# Designing a minibinder against a Coriobacteriia serine protease

The target was a serine protease from Coriobacteriia.

Target sequence: MYEPSKIMQSFFIAGFQYHDGALALKKLKAGKKLELIAEPDNPHDPDAVAIYRKGVHLGYVPGDSNATIAQLLRFGHANVLECRIMQVDKKADPWKQVRVGIYVTDNRKQKKAE

Starting binder sequence: MSRRERRRREERLAIIAEALRLLAEAAGVRIEGEEELEELARAMDEYVEEYGSPPRDGDSPRGVMRFVREYRRERRRGRLR

Structure prediction before any mutation:
């Protein structure tokens, strides 16, 4: 039986300490949904994918892990991706405080679910 | 800039400074006092504001070492603001 979603990647949010989201660390908890926003015009990386929570910039998908996510977003397939916080460690080094998972949902219709 | 915006910037700068201190220490780079650390944090904050993201490898000791060296080079030339 297919599960409705499978983890594709996990990583620490890159650059977390450099963005306003670090000021809201207390509001970040495991399970909370995050928004992925492709930045194809980013001057450093055309595959950059920014991570937000309720309009607050948290940082980026790490550059060595962003290519597939950026492609899916660029071609309008954001609806098959879900980003959620897996772990928050307020005592860790700033660049290791928020670990997230990227999940891919099987959007083919399942006959049993009908 | 409003008082609220200035306070948020100051809080953000403190977070950046702590991250830079930790990464510089891991790289073996000695920061020359609190004034230099504050200047580095401002430079990083301005970089992120201008480019939308930190410099390459900003989460690593190697990347921060490079950032500190570039900052010091520009300081000697009188180009930092």
């Amino acid at each position: 039986m297919y599960e409705p979603s499978k983890i594709m990647q996990s990583f620490f949010i890159a650059g977390f300490q450099y963005h306003d989201g670090a000021l809201a660390l207390k509001k970040l908890k495991a399970g909370k949904k995050l928004e992925l926003i492709a930045e194809p015009d980013n001057p450093h990386d055309p595959d950059a994918v920014a991570i937000y929570r309720k309009g607050v910039h948290l940082g980026y998908v790490p550059g060595d892990s962003n290519a597939t996510i950026a492609q899916l977003l660029r071609f309008g397939h954001a609806n098959v991706l879900e980003c959620r916080i897996m772990q928050v460690d307020k005592k860790a080094d700033p660049w290791k405080q928020v670990r997230v998972g990227i999940y891919v949902t099987d959007n083919r219709k399942q006959k049993k679910a009908e | 800039m409003s008082r609220r915006e200035r306070r948020r910037r100051e809080e953000r700068l403190a977070i950046i400074a702590e991250a830079l201190r930790l990464l510089a220490e891991a790289a073996g780079v000695r920061i020359e006092g609190e004034e230099e650390l504050e200047e580095l944090a401002r430079a990083m904050d301005e970089y992120v504001e201008e480019y939308g993201s930190p410099p390459r490898d900003g989460d690593s000791p190697r990347g921060v070492m490079r950032f500190v060296r570039e900052y010091r080079r520009e300081r000697r030339r009188g180009r930092l603001r």

Every structure and binding outcome described here was predicted by computation, not measured.

## Design 1: p.Leu20Glu

The starting binder served as the first reference, meaning the best design so far. Its Leu20, in helix 1, grazed target Tyr18. The change p.Leu20Glu was predicted to destabilize the complex and was dropped. Glu20 also grazed Tyr18, while binder Asp59 exchanged contacts with target Gln17 and Trp95 for packing against Gly15. Leucine may have better suited the binder's own packing.

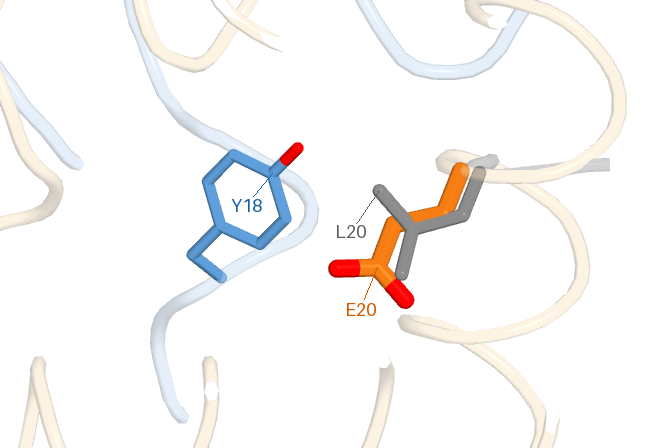
Close-up of p.Leu20Glu near target Tyr18, with the old side chain gray, the new one orange and target residues blue. Throughout, dashed lines are the polar contacts of just the one model drawn; the description keeps to bonds found in a majority of the models.

## Design 2: p.Ile15Thr + p.Leu22Val + p.Asp59Thr

In binder helix 1, Ile15 rested against target Gln17 and Ala22, and Leu22 against Pro94 and Trp95. Asp59, in the binder's loop, hydrogen-bonded to target Gln17 and the Gly15 backbone and touched Trp95. With these changes, the binder was predicted to be a far looser partner, and the reference stood. No reliable binding arrangement emerged. Reduced nonpolar surface or the missing carboxylate could have been responsible.

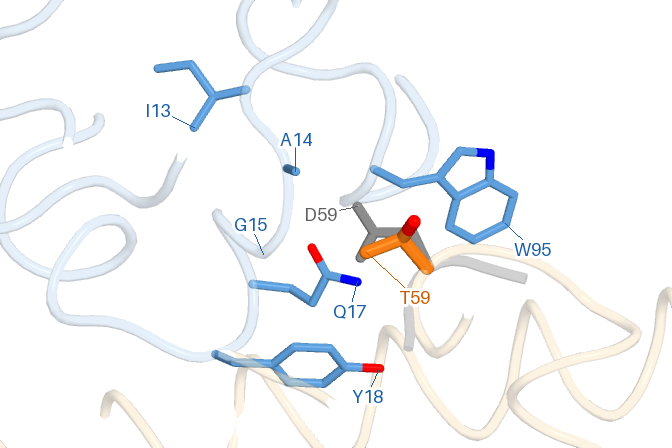
The change p.Asp59Thr, with target residues including Gly15, Gln17 and Trp95.

## Design 3: p.Tyr51Glu + p.Ser53Ala + p.Gly58Ala

Tyr51, in binder helix 2, brushed target Pro43. In the binder's loop, Ser53 lay against target Tyr60, and the Gly58 backbone hydrogen-bonded to target Tyr18. Carrying these changes, the binder was expected to fall far short of the reference and was set aside. It could not be placed reliably, and no single change could be blamed.

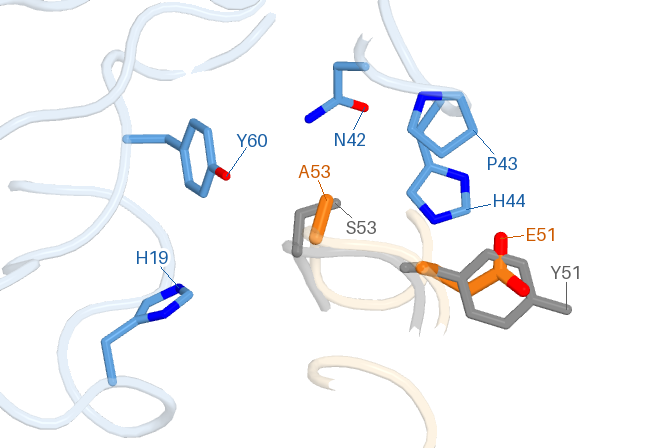
The changes p.Tyr51Glu + p.Ser53Ala, overlaid on the reference pose near target Pro43, His44 and Tyr60.

## Design 4: p.Asp59Asn

This change affected only the binder's loop aspartate, which contacted target Gly15, Gln17 and Trp95. Its predicted effect was to reduce binding greatly, so Asp59 stayed. The variant's position on the target was uncertain. Asparagine has nearly the same shape but no charge, suggesting that the carboxylate, a strong acceptor for backbone NH groups, mattered.

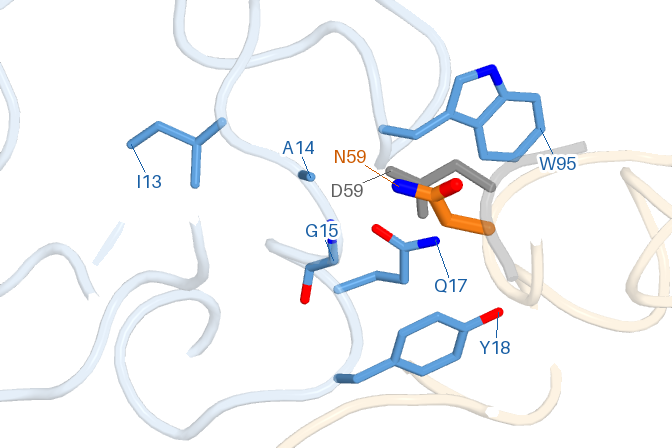
The change p.Asp59Asn, overlaid on the reference pose near target Gly15, Gln17 and Trp95.

## Design 5: p.Arg8Tyr + p.Tyr51Thr + p.Pro54Asp

Arg8, in binder helix 1, formed a salt bridge with target Asp20 and touched target Leu23. Binder Tyr51 skimmed target Pro43, and the binder's loop residue Pro54 sat against target Tyr18. The computed outcome was a greatly destabilized complex, and the changes were discarded. No dependable structure was obtained. Losing the ion pair or the proline's rigid, nonpolar ring could each have contributed.

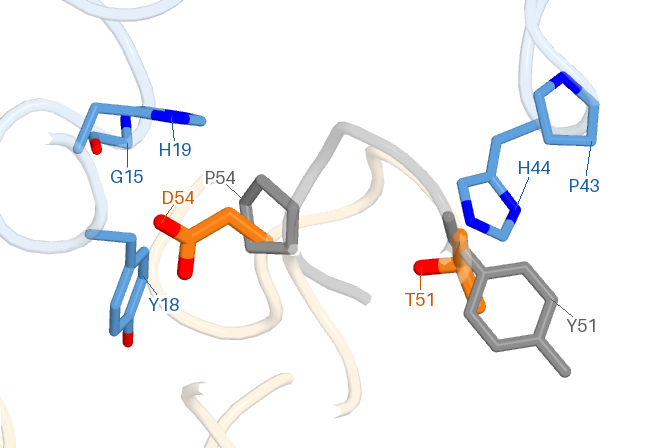
The changes p.Tyr51Thr + p.Pro54Asp, overlaid on the reference pose near target Tyr18, Pro43 and His44.

## Design 6: p.Glu11Ala

Glu11, in binder helix 1, made marginal contact with target Leu23. With p.Glu11Ala engineered in, the binder was predicted to be a tighter partner and became the reference. Ala11 touched the same leucine just as lightly, so this contact did not explain the gain. Alanine may have helped by favoring the helix or by removing charge beside a nonpolar side chain.

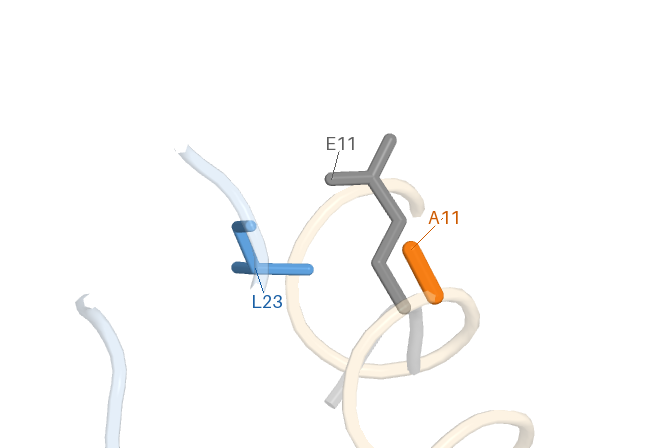
The change p.Glu11Ala beside target Leu23.

## Design 7: p.Asp59Asn

In the new reference, binder Asp59 hydrogen-bonded to target Gly15 and Gln17 and lay against Ala14 and Trp95. With asparagine there, the binder was expected to underperform the reference severely, and the change was rejected. Asn59 kept only the Ala14 contact, while binder Leu20 settled against target Tyr18. The missing hydrogen bonds supported the inference that the carboxylate anchored the loop.

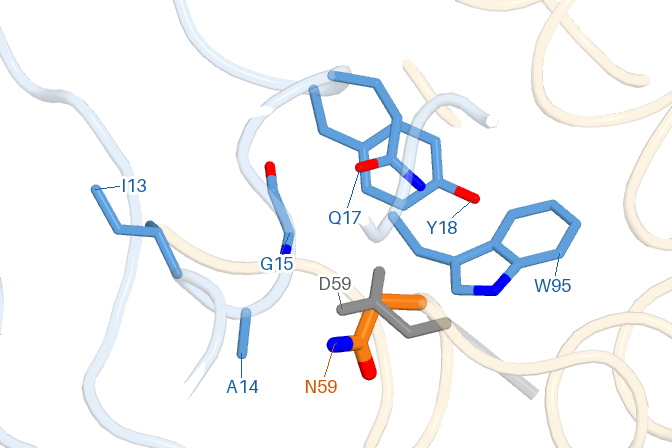
The change p.Asp59Asn among target Ala14, Gly15, Gln17 and Trp95.

## Design 8: p.Asp59Glu

This change preserved the charge of binder Asp59 but lengthened the side chain that hydrogen-bonded to target Gly15 and Gln17. What it did was sharply reduce predicted binding, so aspartate remained. Glu59 touched only target Ala14. Charge alone was apparently insufficient: the carboxylate probably also had to sit at aspartate's distance from the backbone.

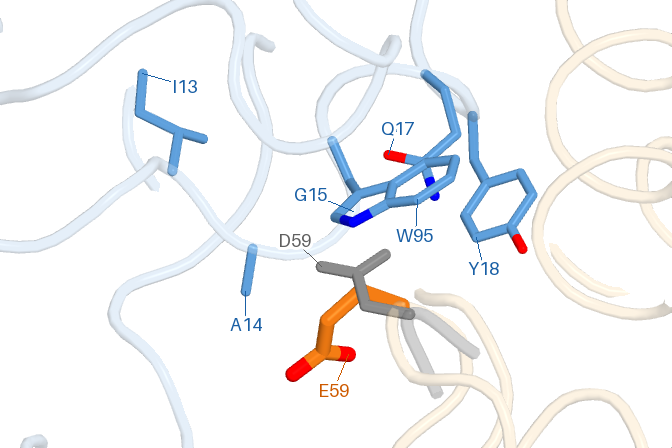
The change p.Asp59Glu among target Ala14, Gly15, Gln17 and Trp95.

## Design 9: p.Leu22Met + p.Tyr47Lys + p.Gly52Trp

Binder Leu22 touched target Trp95. Tyr47, in binder helix 2, leaned on and hydrogen-bonded to target His44, and the binder's loop backbone at Gly52 hydrogen-bonded to target Tyr60. Together the changes strongly destabilized the modelled complex and were not kept.

Met22 contacted target Pro94 instead, Lys47 found no lasting partner, and Trp52 only skimmed target Asn42 and His44. Binder Ser53 and Pro54 lost their packing, although Val48 gained some against target Tyr18. The bulky tryptophan may have displaced the loop, but its effect was not isolated.

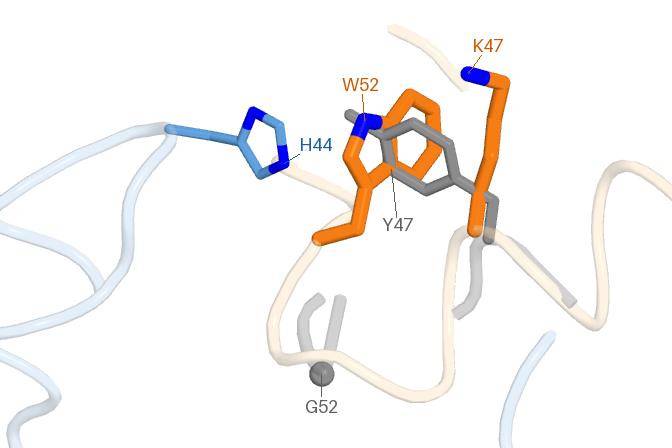
The changes p.Tyr47Lys + p.Gly52Trp near target His44, with the reference overlaid on the new pose.

## Design 10: p.Val48Met

Val48, in binder helix 2, lay just within reach of target Tyr18 and His19. With methionine there, the binder was predicted to be a much looser partner, and valine was retained. Met48 pressed against both residues, but packing was lost between binder Ile15, Tyr47 and Asp59 and target Gln17, His44 and Ala14, respectively. The longer side chain may have acted as a wedge.

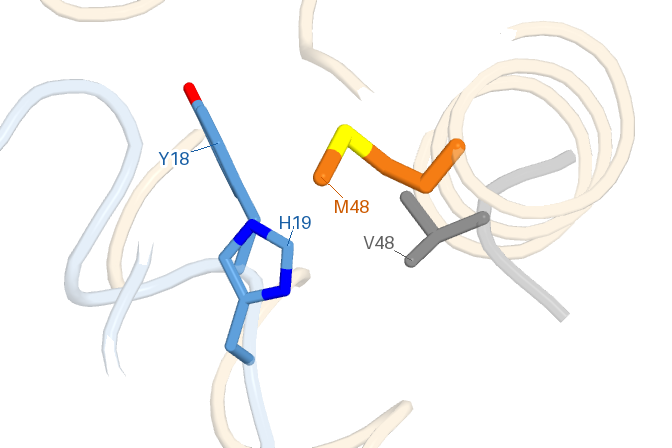
The change p.Val48Met beside target Tyr18 and His19.

## Design 11: p.Leu20Tyr

An aromatic ring replaced binder Leu20, which lightly touched target Tyr18. This design was expected to trail the reference by a wide margin and was dropped. Tyr20 made no closer contact, and binder Ala19 lost its packing against target Pro94. These small differences did not explain the large loss. Like glutamate, tyrosine may have disturbed packing within the binder.

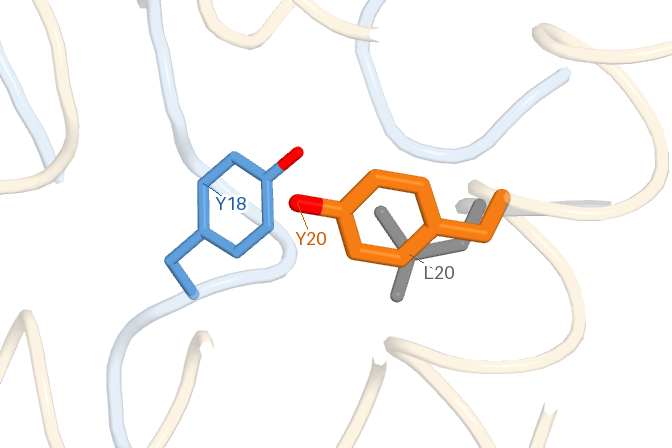
The change p.Leu20Tyr beside target Tyr18.

## Design 12: p.Pro55Thr

Pro55, in the binder's loop, made glancing contact with target His44. The effect of p.Pro55Thr was a large reduction in predicted binding, so proline stayed. The variant had no trustworthy placement. Because proline restricts the backbone, its value probably lay in shaping the loop for neighboring contacts.

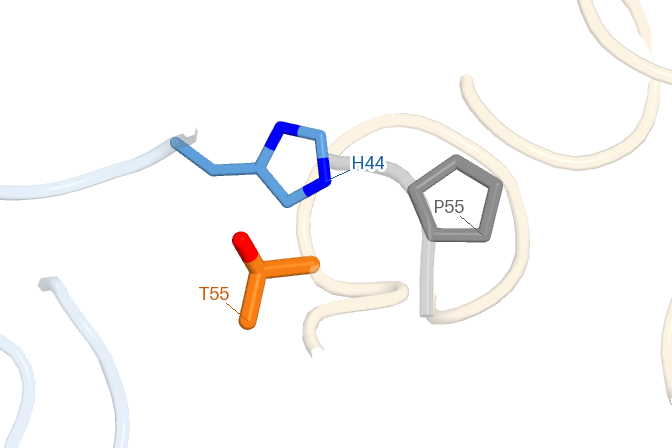
The change p.Pro55Thr, overlaid on the reference pose near target His44.

## Design 13: p.Val48His + p.Pro54Ser + p.Asp59Tyr

Binder Val48 bordered target Tyr18 and His19. Binder Pro54 rested on Tyr18 and made a backbone hydrogen bond to target His44, while binder Asp59 engaged target Ala14, Gly15, Gln17 and Trp95. The predicted outcome was a far less stable complex, leaving the reference in place. New contacts could not be assigned with confidence. Given Designs 4, 7 and 8, losing Asp59 may have been enough.

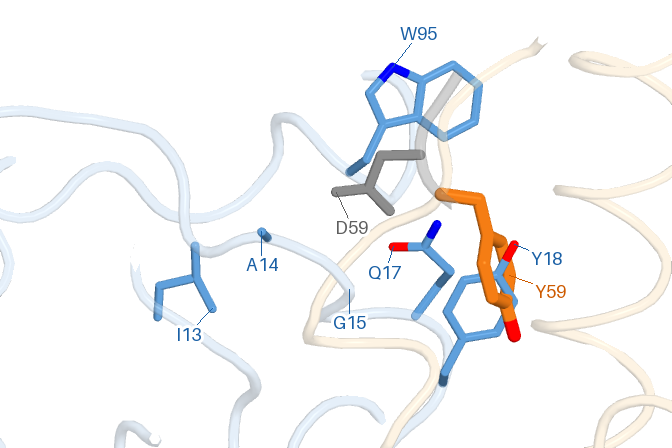
The change p.Asp59Tyr, overlaid on the reference pose near target Gly15, Gln17 and Trp95.

## Design 14: p.Arg8Asp + p.Ile15Val + p.Val64Lys

Binder Arg8 touched target Leu23, binder Ile15 met target Gln17 and Ala22, and Val64, in binder helix 3, grazed target Tyr18. Engineering in these changes gave a far looser predicted partner, which was discarded. Its binding arrangement was unresolved. Possible causes included repulsion between Asp8 and target Asp20, reduced packing at position 15, and partial burial of the new lysine.

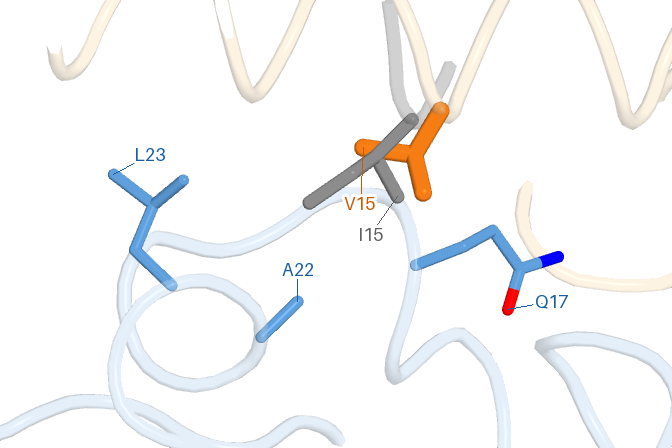
The change p.Ile15Val, overlaid on the reference pose near target Gln17, Ala22 and Leu23.

## Design 15: p.Leu23Phe

The binder's own Leu23, in helix 1, lay against target Trp95. With p.Leu23Phe included, predicted binding fell far below that of the reference, and leucine was kept. Phe23 reached target Pro94 as well as Trp95, but binder Asp59 lost its contacts with target Gln17 and Trp95. The larger ring may have crowded the area shared by helix and loop.

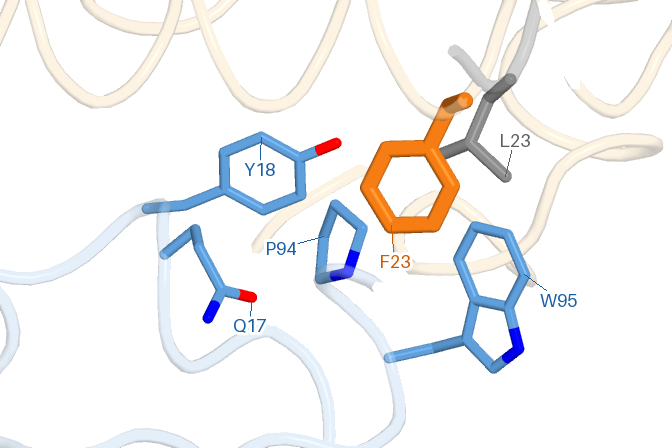
The change p.Leu23Phe among target Gln17, Tyr18, Pro94 and Trp95.

## Design 16: p.Leu22Ile + p.Gly58Ala + p.Arg69Glu

Binder Leu22 touched target Trp95, and the backbone of binder Gly58 hydrogen-bonded to target Tyr18. Arg69, in binder helix 3, had no persistent target contact. The changes left predicted binding about as it was, and the reference was retained. Ile22 still met Trp95, while Ala58 kept the hydrogen bond and added packing against Tyr18. The individual effects were either small or offset one another.

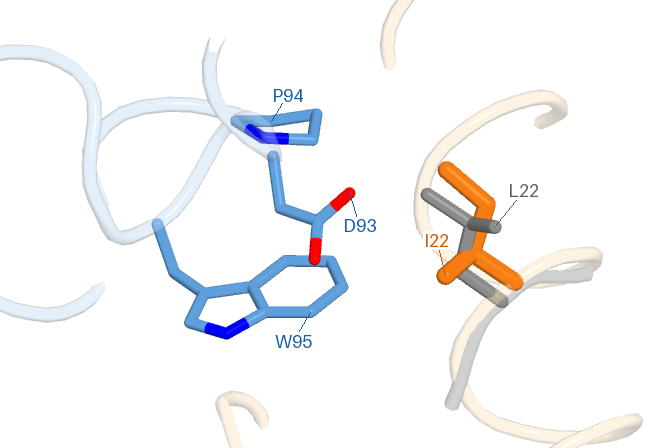
The change p.Leu22Ile near target Asp93, Pro94 and Trp95.

## Design 17: p.Ala26Arg + p.Gly58Ala + p.Met65Glu

Neither Ala26 in binder helix 1 nor Met65 in helix 3 consistently touched the target, whereas the Gly58 backbone hydrogen-bonded to target Tyr18. The combination was predicted to stabilize the complex and became the reference.

Arg26 formed a salt bridge with target Asp93, Ala58 again added packing to its hydrogen bond with Tyr18, and Glu65 made no regular contact. Since Ala58 had also appeared in the neutral Design 16, the salt bridge was a plausible contributor, though never tested alone.

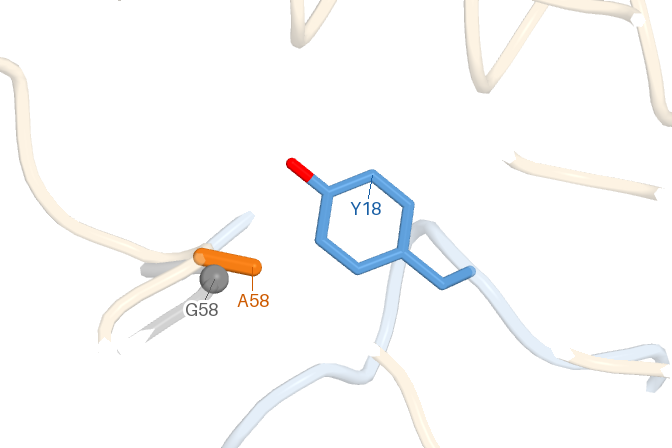
The change p.Gly58Ala beside target Tyr18.

## Design 18: p.Leu23Trp

Tryptophan replaced binder Leu23, which rested against target Trp95. With this change, the binder was predicted to be a looser partner and was not carried forward. Trp23 maintained the contact, but binder Asp59 lost its own packing against Trp95. As with phenylalanine, an aromatic ring seemed to fit this space less well than leucine.

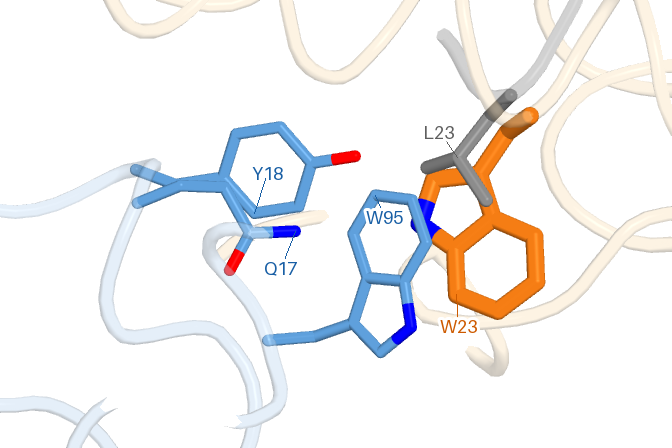
The change p.Leu23Trp near target Gln17, Tyr18 and Trp95.

## Design 19: p.Ala19Tyr + p.Ser53Met + p.Arg56Leu

Ala19, in binder helix 1, touched target Gln17 and Pro94. In the binder's loop, Ser53 lay against target Tyr60, and Arg56 brushed target His44. With these changes included, the binder was expected to outbind the reference and replaced it.

Tyr19 spanned target Gln17, Tyr18, Pro94 and Trp95, Met53 reached both His44 and Tyr60, and Leu56 remained at the edge of His44. Broader packing probably outweighed the loss of binder Tyr51's contact with target Pro43 and binder Asp59's hydrogen bond to target Gln17, although no change could be credited individually.

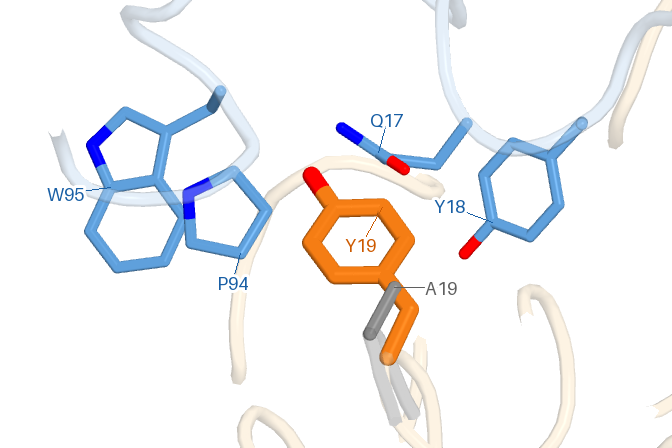
The change p.Ala19Tyr among target Gln17, Tyr18, Pro94 and Trp95.

## The final design

Design 19 was the best overall, with predicted binding far better than that of the start and a confidently modelled interface. It carried p.Glu11Ala + p.Ala19Tyr + p.Ala26Arg + p.Ser53Met + p.Arg56Leu + p.Gly58Ala + p.Met65Glu.

Final binder sequence: MSRRERRRREARLAIIAEYLRLLAERAGVRIEGEEELEELARAMDEYVEEYGMPPLDADSPRGVERFVREYRRERRRGRLR

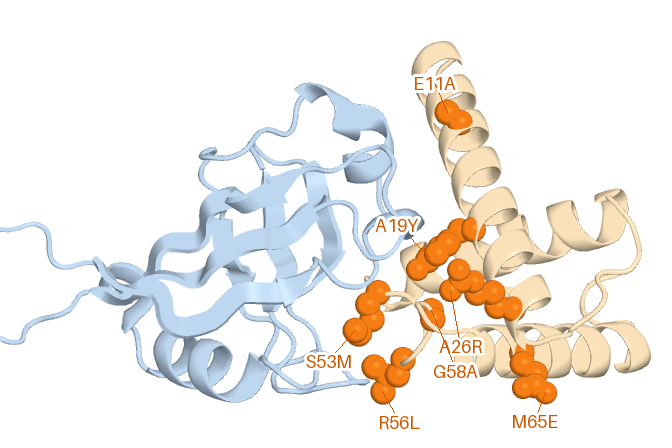
The whole final complex, with the target pale blue, the binder pale orange and side chains that differ from the start as orange spheres.

## What the predictions favored

Along binder helix 1, the predictions favored a largely nonpolar face. Ile15 covered target Gln17, Ala22 and Leu23, and Ile16 met target Tyr18. Binder Tyr19, Leu22 and Leu23 together covered the target's Pro94 and Trp95 patch. Arginines flanked this face: Arg12 paired with target Asp20, Arg8 touched target Leu23, and Arg26 lay against Trp95 in the final model, without its earlier salt bridge. Alanine was preferred to glutamate at position 11.

In the binder's loop, the clearest preference was for aspartate at position 59, whose hydrogen bond to the target Gly15 backbone persisted after its other contacts had gone. Proline was favored at position 55, probably for its rigidity. Nonpolar Pro54 and Ala58 joined Met44 of binder helix 2 around target Tyr18. Binder Tyr47, Tyr51, Gly52 and Met53 engaged the target's His44 and Tyr60 region through packing and hydrogen bonds.

The predictions argued against even conservative replacements of binder Asp59, and against aromatic rings at position 23, methionine at 48, and glutamate or tyrosine at 20. Added bulk featured in favored combinations where the original residue was small, at positions 19, 26, 53 and 58. Enlarging a leucine or valine on its own cost contacts elsewhere and weakened predicted binding.